A helical minibinder against outer membrane protein W

The starting design is a 64-residue minibinder whose two helices and connecting loop lie against the strands and neighbouring loops of outer membrane protein W from Pseudomonadota. All structures and binding effects described here are computed, not measured.

Target sequence: MKKLLTIVLVLAAGQALAVEKGDWLLHMRAININPNDDSSALRVEGAAVPGTSVSVDDNYSLDISIGYMISDHWAIELLADLSSKHTVSAHGLSALGVPDGTDVVDTNVLPPTVFLQYQFRPTASVRPYFGVGANYTHFFNEELSGPAQEVLGAENLDLDSSFGWAAQFGIDWELSNNWSFNMDVKYIDINTEATFNTALGSAAVDVDINPTVIGIGFGKTF

Starting design: SELYEHERILEATIDRLEELKADPNVEPLMKIDLQFEIDIFEAMLEEVKEKREAEEAAEAAANQ

Predicted complex (target, then binder):
Amino acid sequence: MKKLLTIVLVLAAGQALAVEKGDWLLHMRAININPNDDSSALRVEGAAVPGTSVSVDDNYSLDISIGYMISDHWAIELLADLSSKHTVSAHGLSALGVPDGTDVVDTNVLPPTVFLQYQFRPTASVRPYFGVGANYTHFFNEELSGPAQEVLGAENLDLDSSFGWAAQFGIDWELSNNWSFNMDVKYIDINTEATFNTALGSAAVDVDINPTVIGIGFGKTF
Amino acid sequence: SELYEHERILEATIDRLEELKADPNVEPLMKIDLQFEIDIFEAMLEEVKEKREAEEAAEAAANQ
């Protein structure tokens, strides 16, 4: 008696369905983009320069994504490309006059990503989800730093575009009707090759970026 | 008023995507993708505007 009445009242007051087929989902997040970077040694005229490497900084940005519930559990999510700027630092070149950790490249990154997402508990007030997807990353406005140009004679920098997989896990906590607090973590498979010319010839380095992207923010269902 | 805030967020997002699309250093394939993203956000913006207008009309009718 009391248990059945409590269940009915909670269901009625609990805003019935949080997400369902046909709903649009908007997520707005502050994010940290934290590379799990690994690089080859620098190669000059095809010969490896032992002890050299590069690293990629982390950065903070804003993330907006749009999702559409194609069934009661499944969504397609598109991560909007708002672009972020990242700095690449060089290591192992101090004998050539480049101190360890010197910034050598700045670049803008456009990583459009699409997810197929599964909502574990779409009707609950706490809604965890998992997704897998594909990423295509374009680099543009690559700029060589003053030290890179002046000490190494570096010019004609190019970063190859990347195609890879992505995975996400996140949770929406219902705040009010159709609003949620959101936490989301993504791993994005991004790898590139930087090529450039130096005073000593053509150079290249392979860079695995593979960022972990952690975000907090809000979701809205329409 | 709440839906109006969402419209502004969507409009700002579209504006940023248009800015990126206009950058001459962005490759053509990416400009096609950016246009696709703009179209999706514009579709959502249109739906949000229609919902807001319907709510405003219902409130006006209720206050008559």
């Amino acid at each position: 008696m009391k248990k059945l009445l409590t269940i009915v009242l909670v269901l009625a007051a609990g805003q019935a369905l949080a997400v369902e087929k046909g709903d649009w989902l908007l997520h707005m997040r502050a994010i940290n983009i934290n590379p799990n970077d690994d690089s080859s040694a620098l190669r000059v005229e095809g010969a490896a320069v032992p002890g050299t490497s590069v690293s990629v900084d982390d950065n903070y940005s804003l993330d907006i994504s749009i999702g559409y519930m194609i069934s009661d559990h499944w969504a397609i999510e598109l991560l909007a490309d708002l672009s972020s700027k990242h700095t690449v630092s060089a290591h192992g070149l101090s004998a050539l006059g480049v101190p360890d950790g010197t910034d050598v490249v700045d670049t803008n990154v456009l990583p459009p990503t699409v997810f197929l997402q599964y909502q574990f508990r779409p009707t609950a007030s706490v809604r965890p989800y998992f997704g897998v997807g594909a990423n295509y990353t374009h680099f543009f406005n690559e700029e060589l730093s003053g030290p890179a140009q002046e000490v190494l004679g570096a010019e004609n920098l190019d970063l190859d575009s990347s195609f890879g997989w992505a995975a996400q896990f996140g949770i929406d906590w219902e705040l009010s009707n159709n609003w949620s607090f959101n936490m989301d973590v993504k791993y994005i498979d991004i790898n590139t090759e930087a090529t450039f010319n130096t005073a000593l010839g053509s150079a290249a380095v392979d860079v695995d970026i593979n960022p972990t992207v952690i975000g907090i923010g809000f979701g809205k269902t329409f | 008023s709440e839906l109006y805030e969402h419209e502004r967020i969507l409009e700002a997002t579209i504006d940023r995507l248009e800015e990126l699309k206009a950058d001459p250093n962005v490759e053509p394939l990416m400009k096609i993708d950016l246009q696709f993203e703009i179209d999706i956000f514009e579709a959502m913006l249109e739906e949000v505007k229609e919902k807001r207008e319907a709510e405003e009309a219902a409130e006006a009718a209720a206050n008559q």

On helix 1, His6 rests against target Trp179, Lys220 and Phe222, Leu10 meets target Leu26, and Leu20 reaches target Leu82, Ser83 and Leu110. The binder's loop hydrogen-bonds to target Tyr136, His138 and Asn141. Helix 2 runs back past target Asp81 and lays Ile40, Phe41 and Met44 on the hydrophobic surface around target Ile66. Each mutant is compared with its parent, the best design so far.

1. Asp33Arg with Phe41Trp is expected to weaken binding. In the parent, Asp33 touches target Pro112 near the like charge of target Asp81, while Phe41 covers target Ile64, Ile66 and Ala80. Arginine could relieve the repulsion and tryptophan could crowd the patch, but the mutant cannot be placed reliably enough to tell.

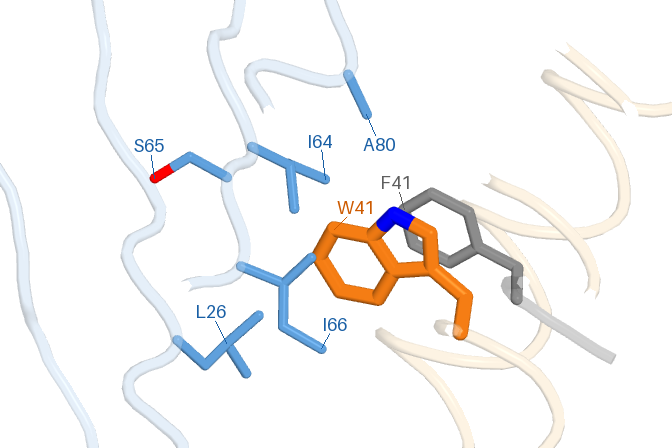
Phe41Trp near target Ile64, Ile66 and Ala80, with the old side chain gray, the new one orange and target residues blue. Only one of the repeated predictions is pictured each time, with dashes for its possible hydrogen bonds; the text follows the consensus of the predictions, so the two can differ.

2. Against the parent, Leu20Gln is predicted to make a poorer binder. Leucine sits against target Leu82, Ser83 and Leu110, whereas the mutant has no dependable placement. A polar amide probably suits the two target leucines badly.

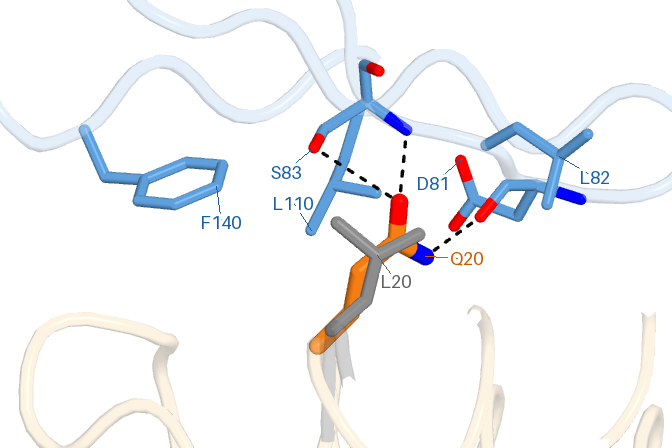
Leu20Gln near target Leu82, Ser83 and Leu110.

3. The modelled effect of Leu3Tyr with Ile40Val is improved binding. Tyrosine lies against target Phe222, which leucine only grazed, and binder Lys51 now meets that ring too. Valine keeps target Ile66 and adds target Leu78. Either change in packing could be responsible, and both substitutions carry forward.

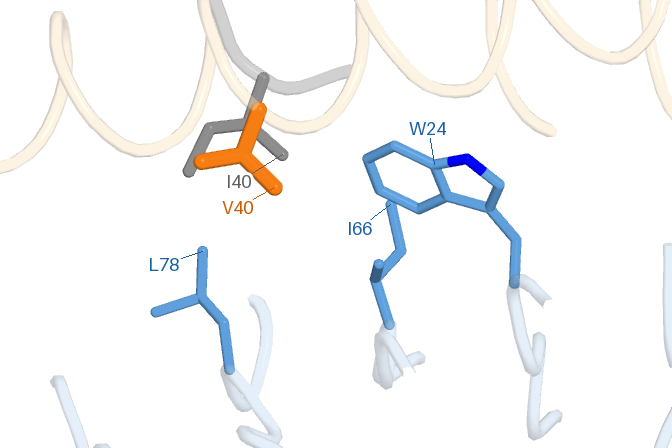
Ile40Val near target Trp24, Ile66 and Leu78.

4. For His6Lys with Leu17Asn, the prediction is much weaker binding. The parent sets His6 against target Trp179, Lys220 and Phe222, and Leu17 against target Asp81; the mutant's position is uncertain. Lysine may be repelled by target Lys220, though asparagine, a poor helix former, could also contribute.

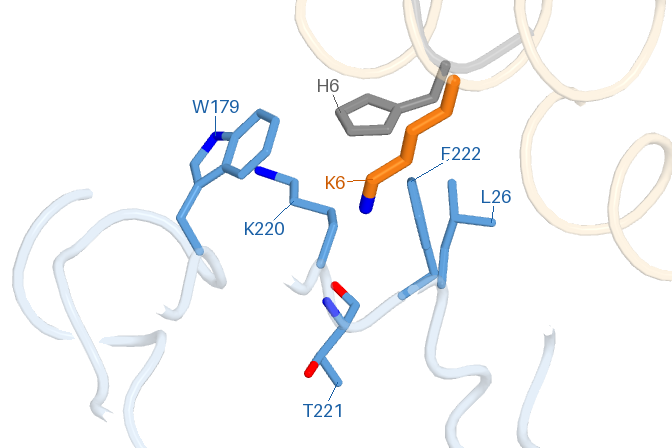
His6Lys, laid onto the parent's pose, near target Trp179, Lys220 and Phe222.

5. Met30Ser with Val48Ile is expected to weaken binding. Methionine spans target Leu110, Pro112, Tyr136 and His138, but serine reaches only the histidine, and binder Glu27 loses its hydrogen bond to target Tyr136. Position 48 stays on target Phe222, whose backbone gains a hydrogen bond from binder Lys51. Lost packing around position 30 seems the likelier cause.

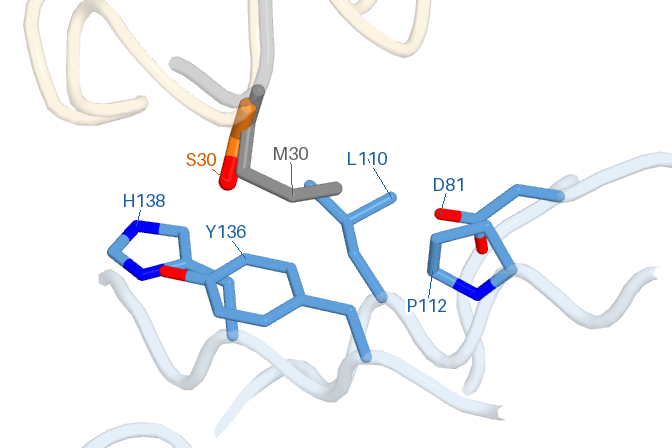
Met30Ser near target Leu110, Pro112, Tyr136 and His138.

6. Against the parent, Met44Leu is predicted to make a better binder, and it carries forward. Both side chains touch target Trp24, Leu26, Ile66 and Phe222, so the contacts do not explain the gain. Perhaps the less flexible leucine gives up less freedom on binding.

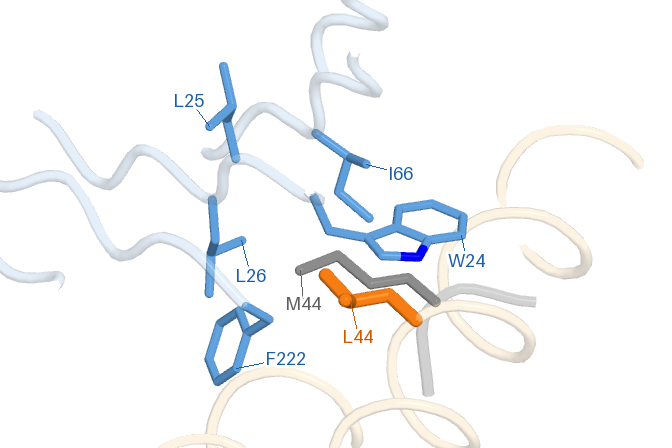
Met44Leu near target Trp24, Leu26, Ile66 and Phe222.

7. The computed effect of Leu17Tyr with Met30Asn is a large loss of binding. Leu17 only brushes target Asp81, while Met30 fills the site between target Leu110 and Tyr136. No convincing arrangement emerges for the mutant. Asparagine may be too short and polar for that site, or tyrosine too bulky at position 17.

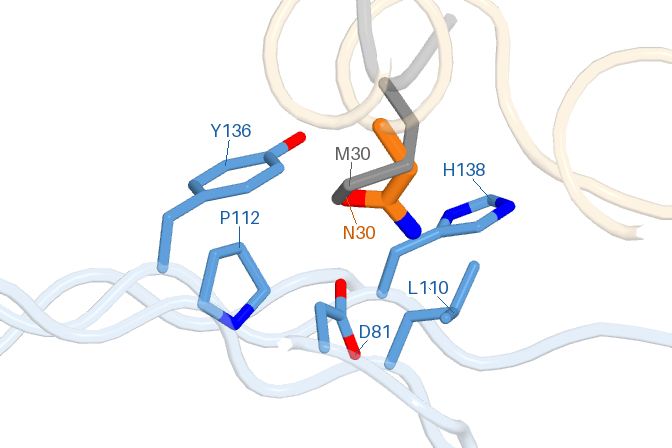
Met30Asn, laid onto the parent's pose, near target Leu110, Pro112, Tyr136 and His138.

8. For Tyr4Glu with Leu34Ile, the prediction is weaker binding. Neither residue at position 4 makes lasting contact with the target, and position 34 trades a glancing touch on target Asp81 for one on target Leu110. The contacts leave this loss unexplained.

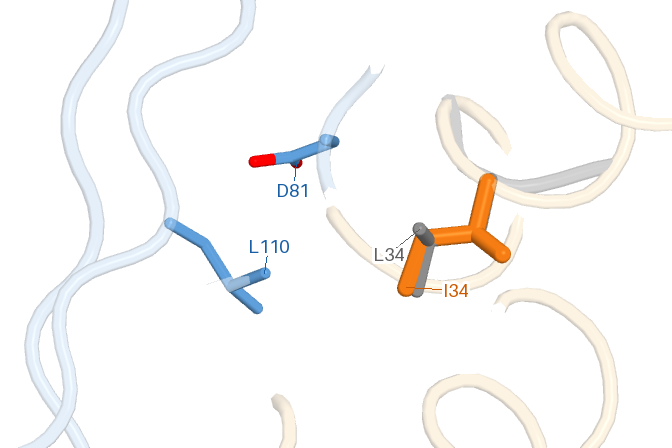
Leu34Ile near target Asp81 and Leu110.

9. Glu37Gln with Phe41Tyr is expected to weaken binding. Glutamine stays on target Leu78 and removes a like charge near target Asp81, but loses the hydrogen bond to that residue's backbone. Tyrosine keeps target Ile66 and Ala80 while giving up target Ile64. These losses apparently outweigh any electrostatic relief.

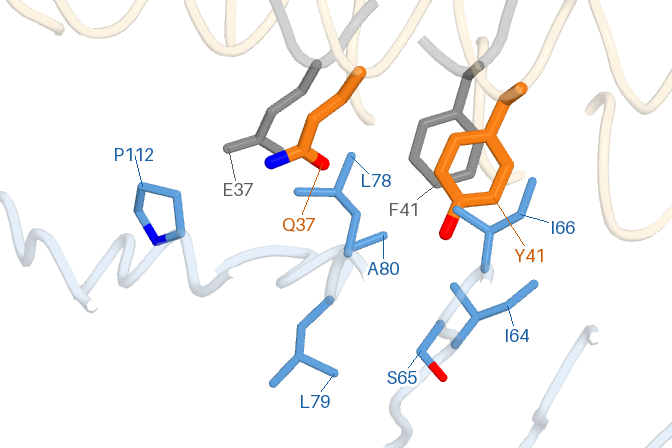
Glu37Gln and Phe41Tyr near target Ile64, Ile66, Leu78 and Ala80.

10. Against the parent, Glu27Leu with Val40Tyr is predicted to make a far poorer binder. Leucine cannot reproduce the hydrogen bond from Glu27 to target Tyr136, and tyrosine may overfill valine's place on target Ile66 and Leu78. With no trustworthy model of the mutant complex, both explanations are tentative.

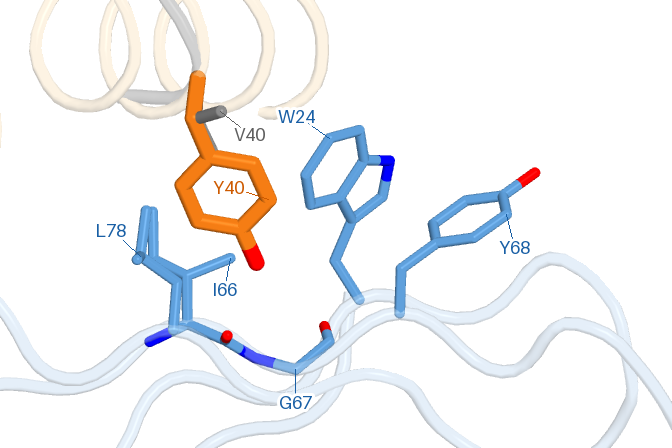
Val40Tyr, laid onto the parent's pose, near target Trp24, Ile66 and Leu78.

11. The modelled effect of Leu10Tyr is sharply reduced binding. Leucine rests on target Leu26, and the mutant finds no well-defined seat. The likely reading is that this spot has too little room for a large, polar-tipped ring.

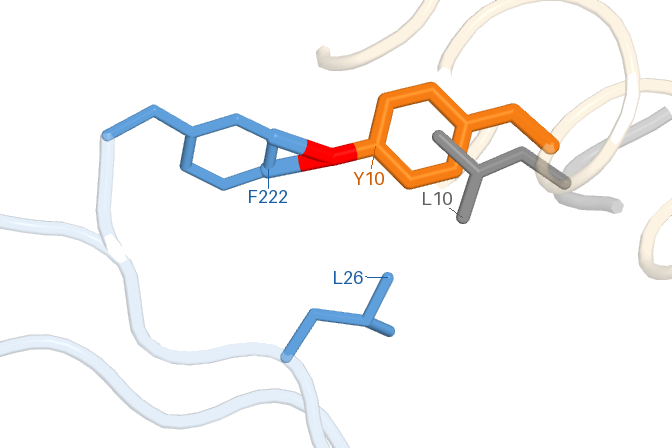
Leu10Tyr near target Leu26 and Phe222.

12. For Asp33Glu with Val40Leu, predicted binding is about the same, and the parent stays. Position 33 keeps target Pro112, with its charge close to target Asp81, and position 40 keeps target Ile66 and Leu78. Elsewhere, binder Glu37 picks up target Ala80 and binder Glu2 loses its hydrogen bond to target Trp179. The conservative pair appears tolerated.

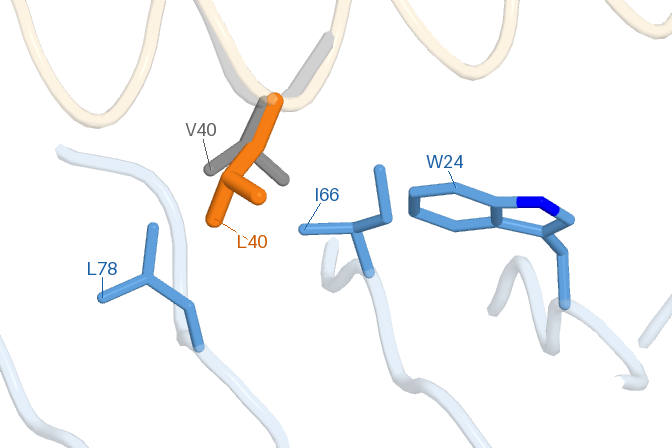
Val40Leu near target Trp24, Ile66 and Leu78.

13. Glu5Phe with Glu47Lys is expected to improve binding greatly. Glu5 has no stable partner on the target, whereas phenylalanine lies against target Met28 and Trp179. Glu47 only skims target Trp24, while lysine rests on both that ring and target Phe222, plausibly through its long aliphatic stem. Both substitutions extend coverage of hydrophobic surface, and both carry forward.

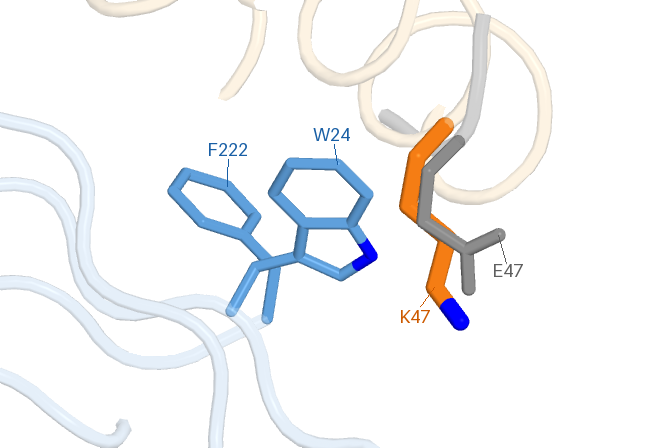
Glu47Lys near target Trp24 and Phe222.

14. Against the parent, Glu37Val is predicted to make a much poorer binder. Glutamate contacts target Leu78 and Asp81 and hydrogen-bonds to the latter's backbone. Valine scarcely reaches target Ala80, and binder Val26 loses target Leu110. Glutamate's reach and hydrogen bond seem worth more than its charge costs, consistent with mutant 9.

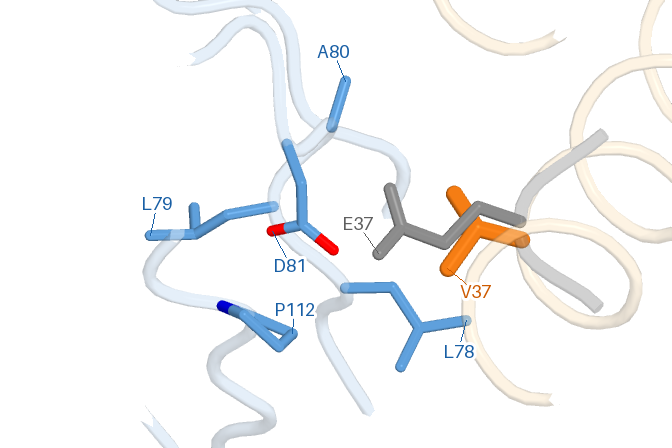
Glu37Val near target Leu78, Ala80 and Asp81.

15. The computed effect of His6Gly with Arg16Tyr is a steep drop in binding. Glycine loses target Trp179 and Lys220, hardly meets target Phe222, and may loosen the helix. Tyrosine stays against target Leu82, but its hydrogen bond goes to the backbone of target Ser83, whereas arginine's goes to that of target Leu82. Binder Leu20, Ala43 and Leu44 also lose contacts, so the damage looks widespread.

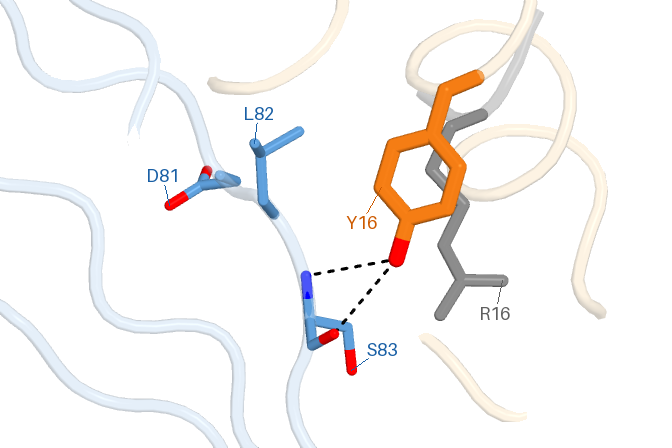
Arg16Tyr near target Asp81, Leu82 and Ser83.

16. For Phe5Glu with Leu20Tyr, the prediction is weaker binding. Restoring glutamate gives up target Met28 and Trp179. Tyrosine keeps target Ser83 and Leu110 and hydrogen-bonds to the serine's backbone, but both it and binder Arg16 lose target Leu82. Either site could account for the decline.

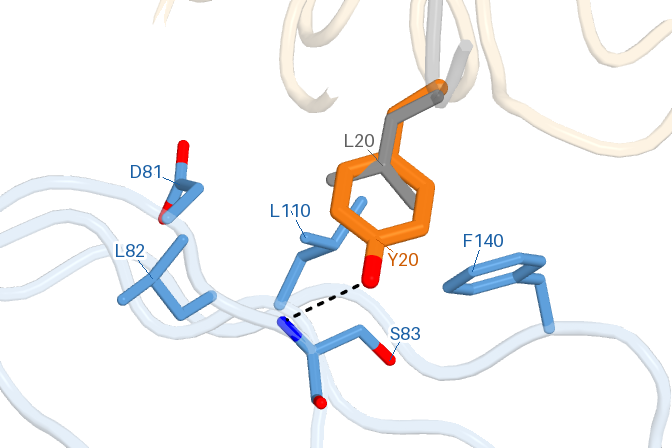
Leu20Tyr near target Leu82, Ser83 and Leu110.

17. His6Leu with Leu20Tyr is expected to leave binding about as it is, so the parent stays. Leucine keeps histidine's partners and adds target Met28, although binder Glu2 and Phe5 lose target Trp179. Tyrosine holds target Leu110 and trades target Leu82 and Ser83 for target Phe140. Its apparent tolerance here points toward Phe5Glu as the liability in mutant 16, unless Leu6 is compensating.

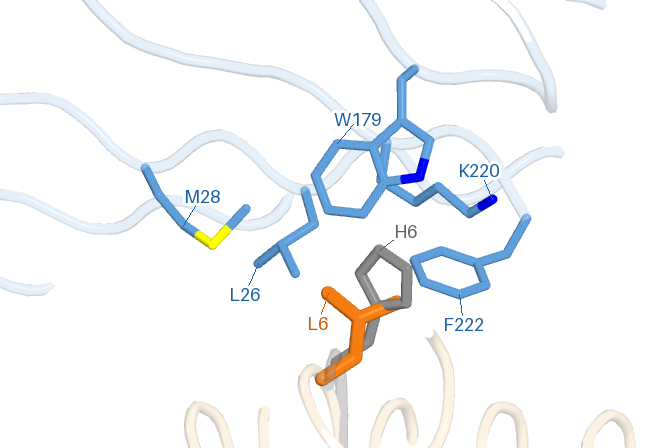
His6Leu near target Met28, Trp179, Lys220 and Phe222.

The best design overall is mutant 13, which carries Leu3Tyr, Glu5Phe, Ile40Val, Met44Leu and Glu47Lys. It is predicted to bind far better than the start, and its interface is modelled with confidence.

Final design: SEYYFHERILEATIDRLEELKADPNVEPLMKIDLQFEIDVFEALLEKVKEKREAEEAAEAAANQ

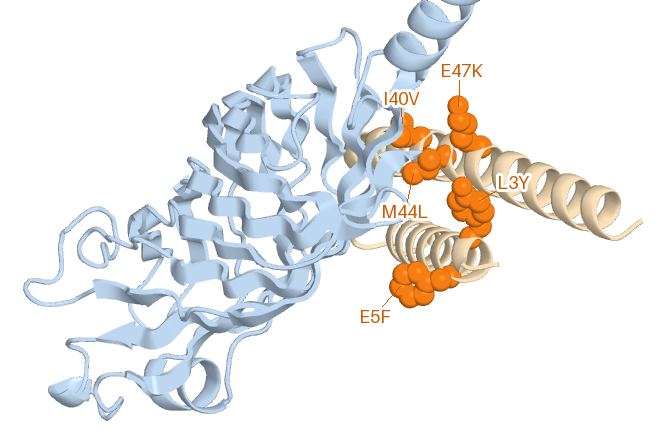
The final complex, with the target pale blue, the binder pale orange and the side chains that differ from the start as orange spheres.

The predictions favor a binder that covers the hydrophobic strand surface around target Trp24, Leu26, Met28, Ile66, Trp179 and Phe222. On the binder, that means leucine at 10 and 44, a modest aliphatic side chain at 40, and histidine or possibly leucine at 6. Aromatics at 3 and 5, lysine at 47 and the original Phe41 also look favorable, though, as with positions 6 and 40, the evidence comes only from paired substitutions.

Toward the target's loops, the predictions favor a largely hydrophobic side chain at binder position 20, probably the long Met30, and Glu37 reaching the backbone of target Asp81 despite the like charge. They argue most directly against tyrosine at 10, glutamine at 20 and valine at 37. Less certainly, they disfavor lysine or glycine at 6, short polar residues at 30, and bulkier aromatic side chains at 40 and 41.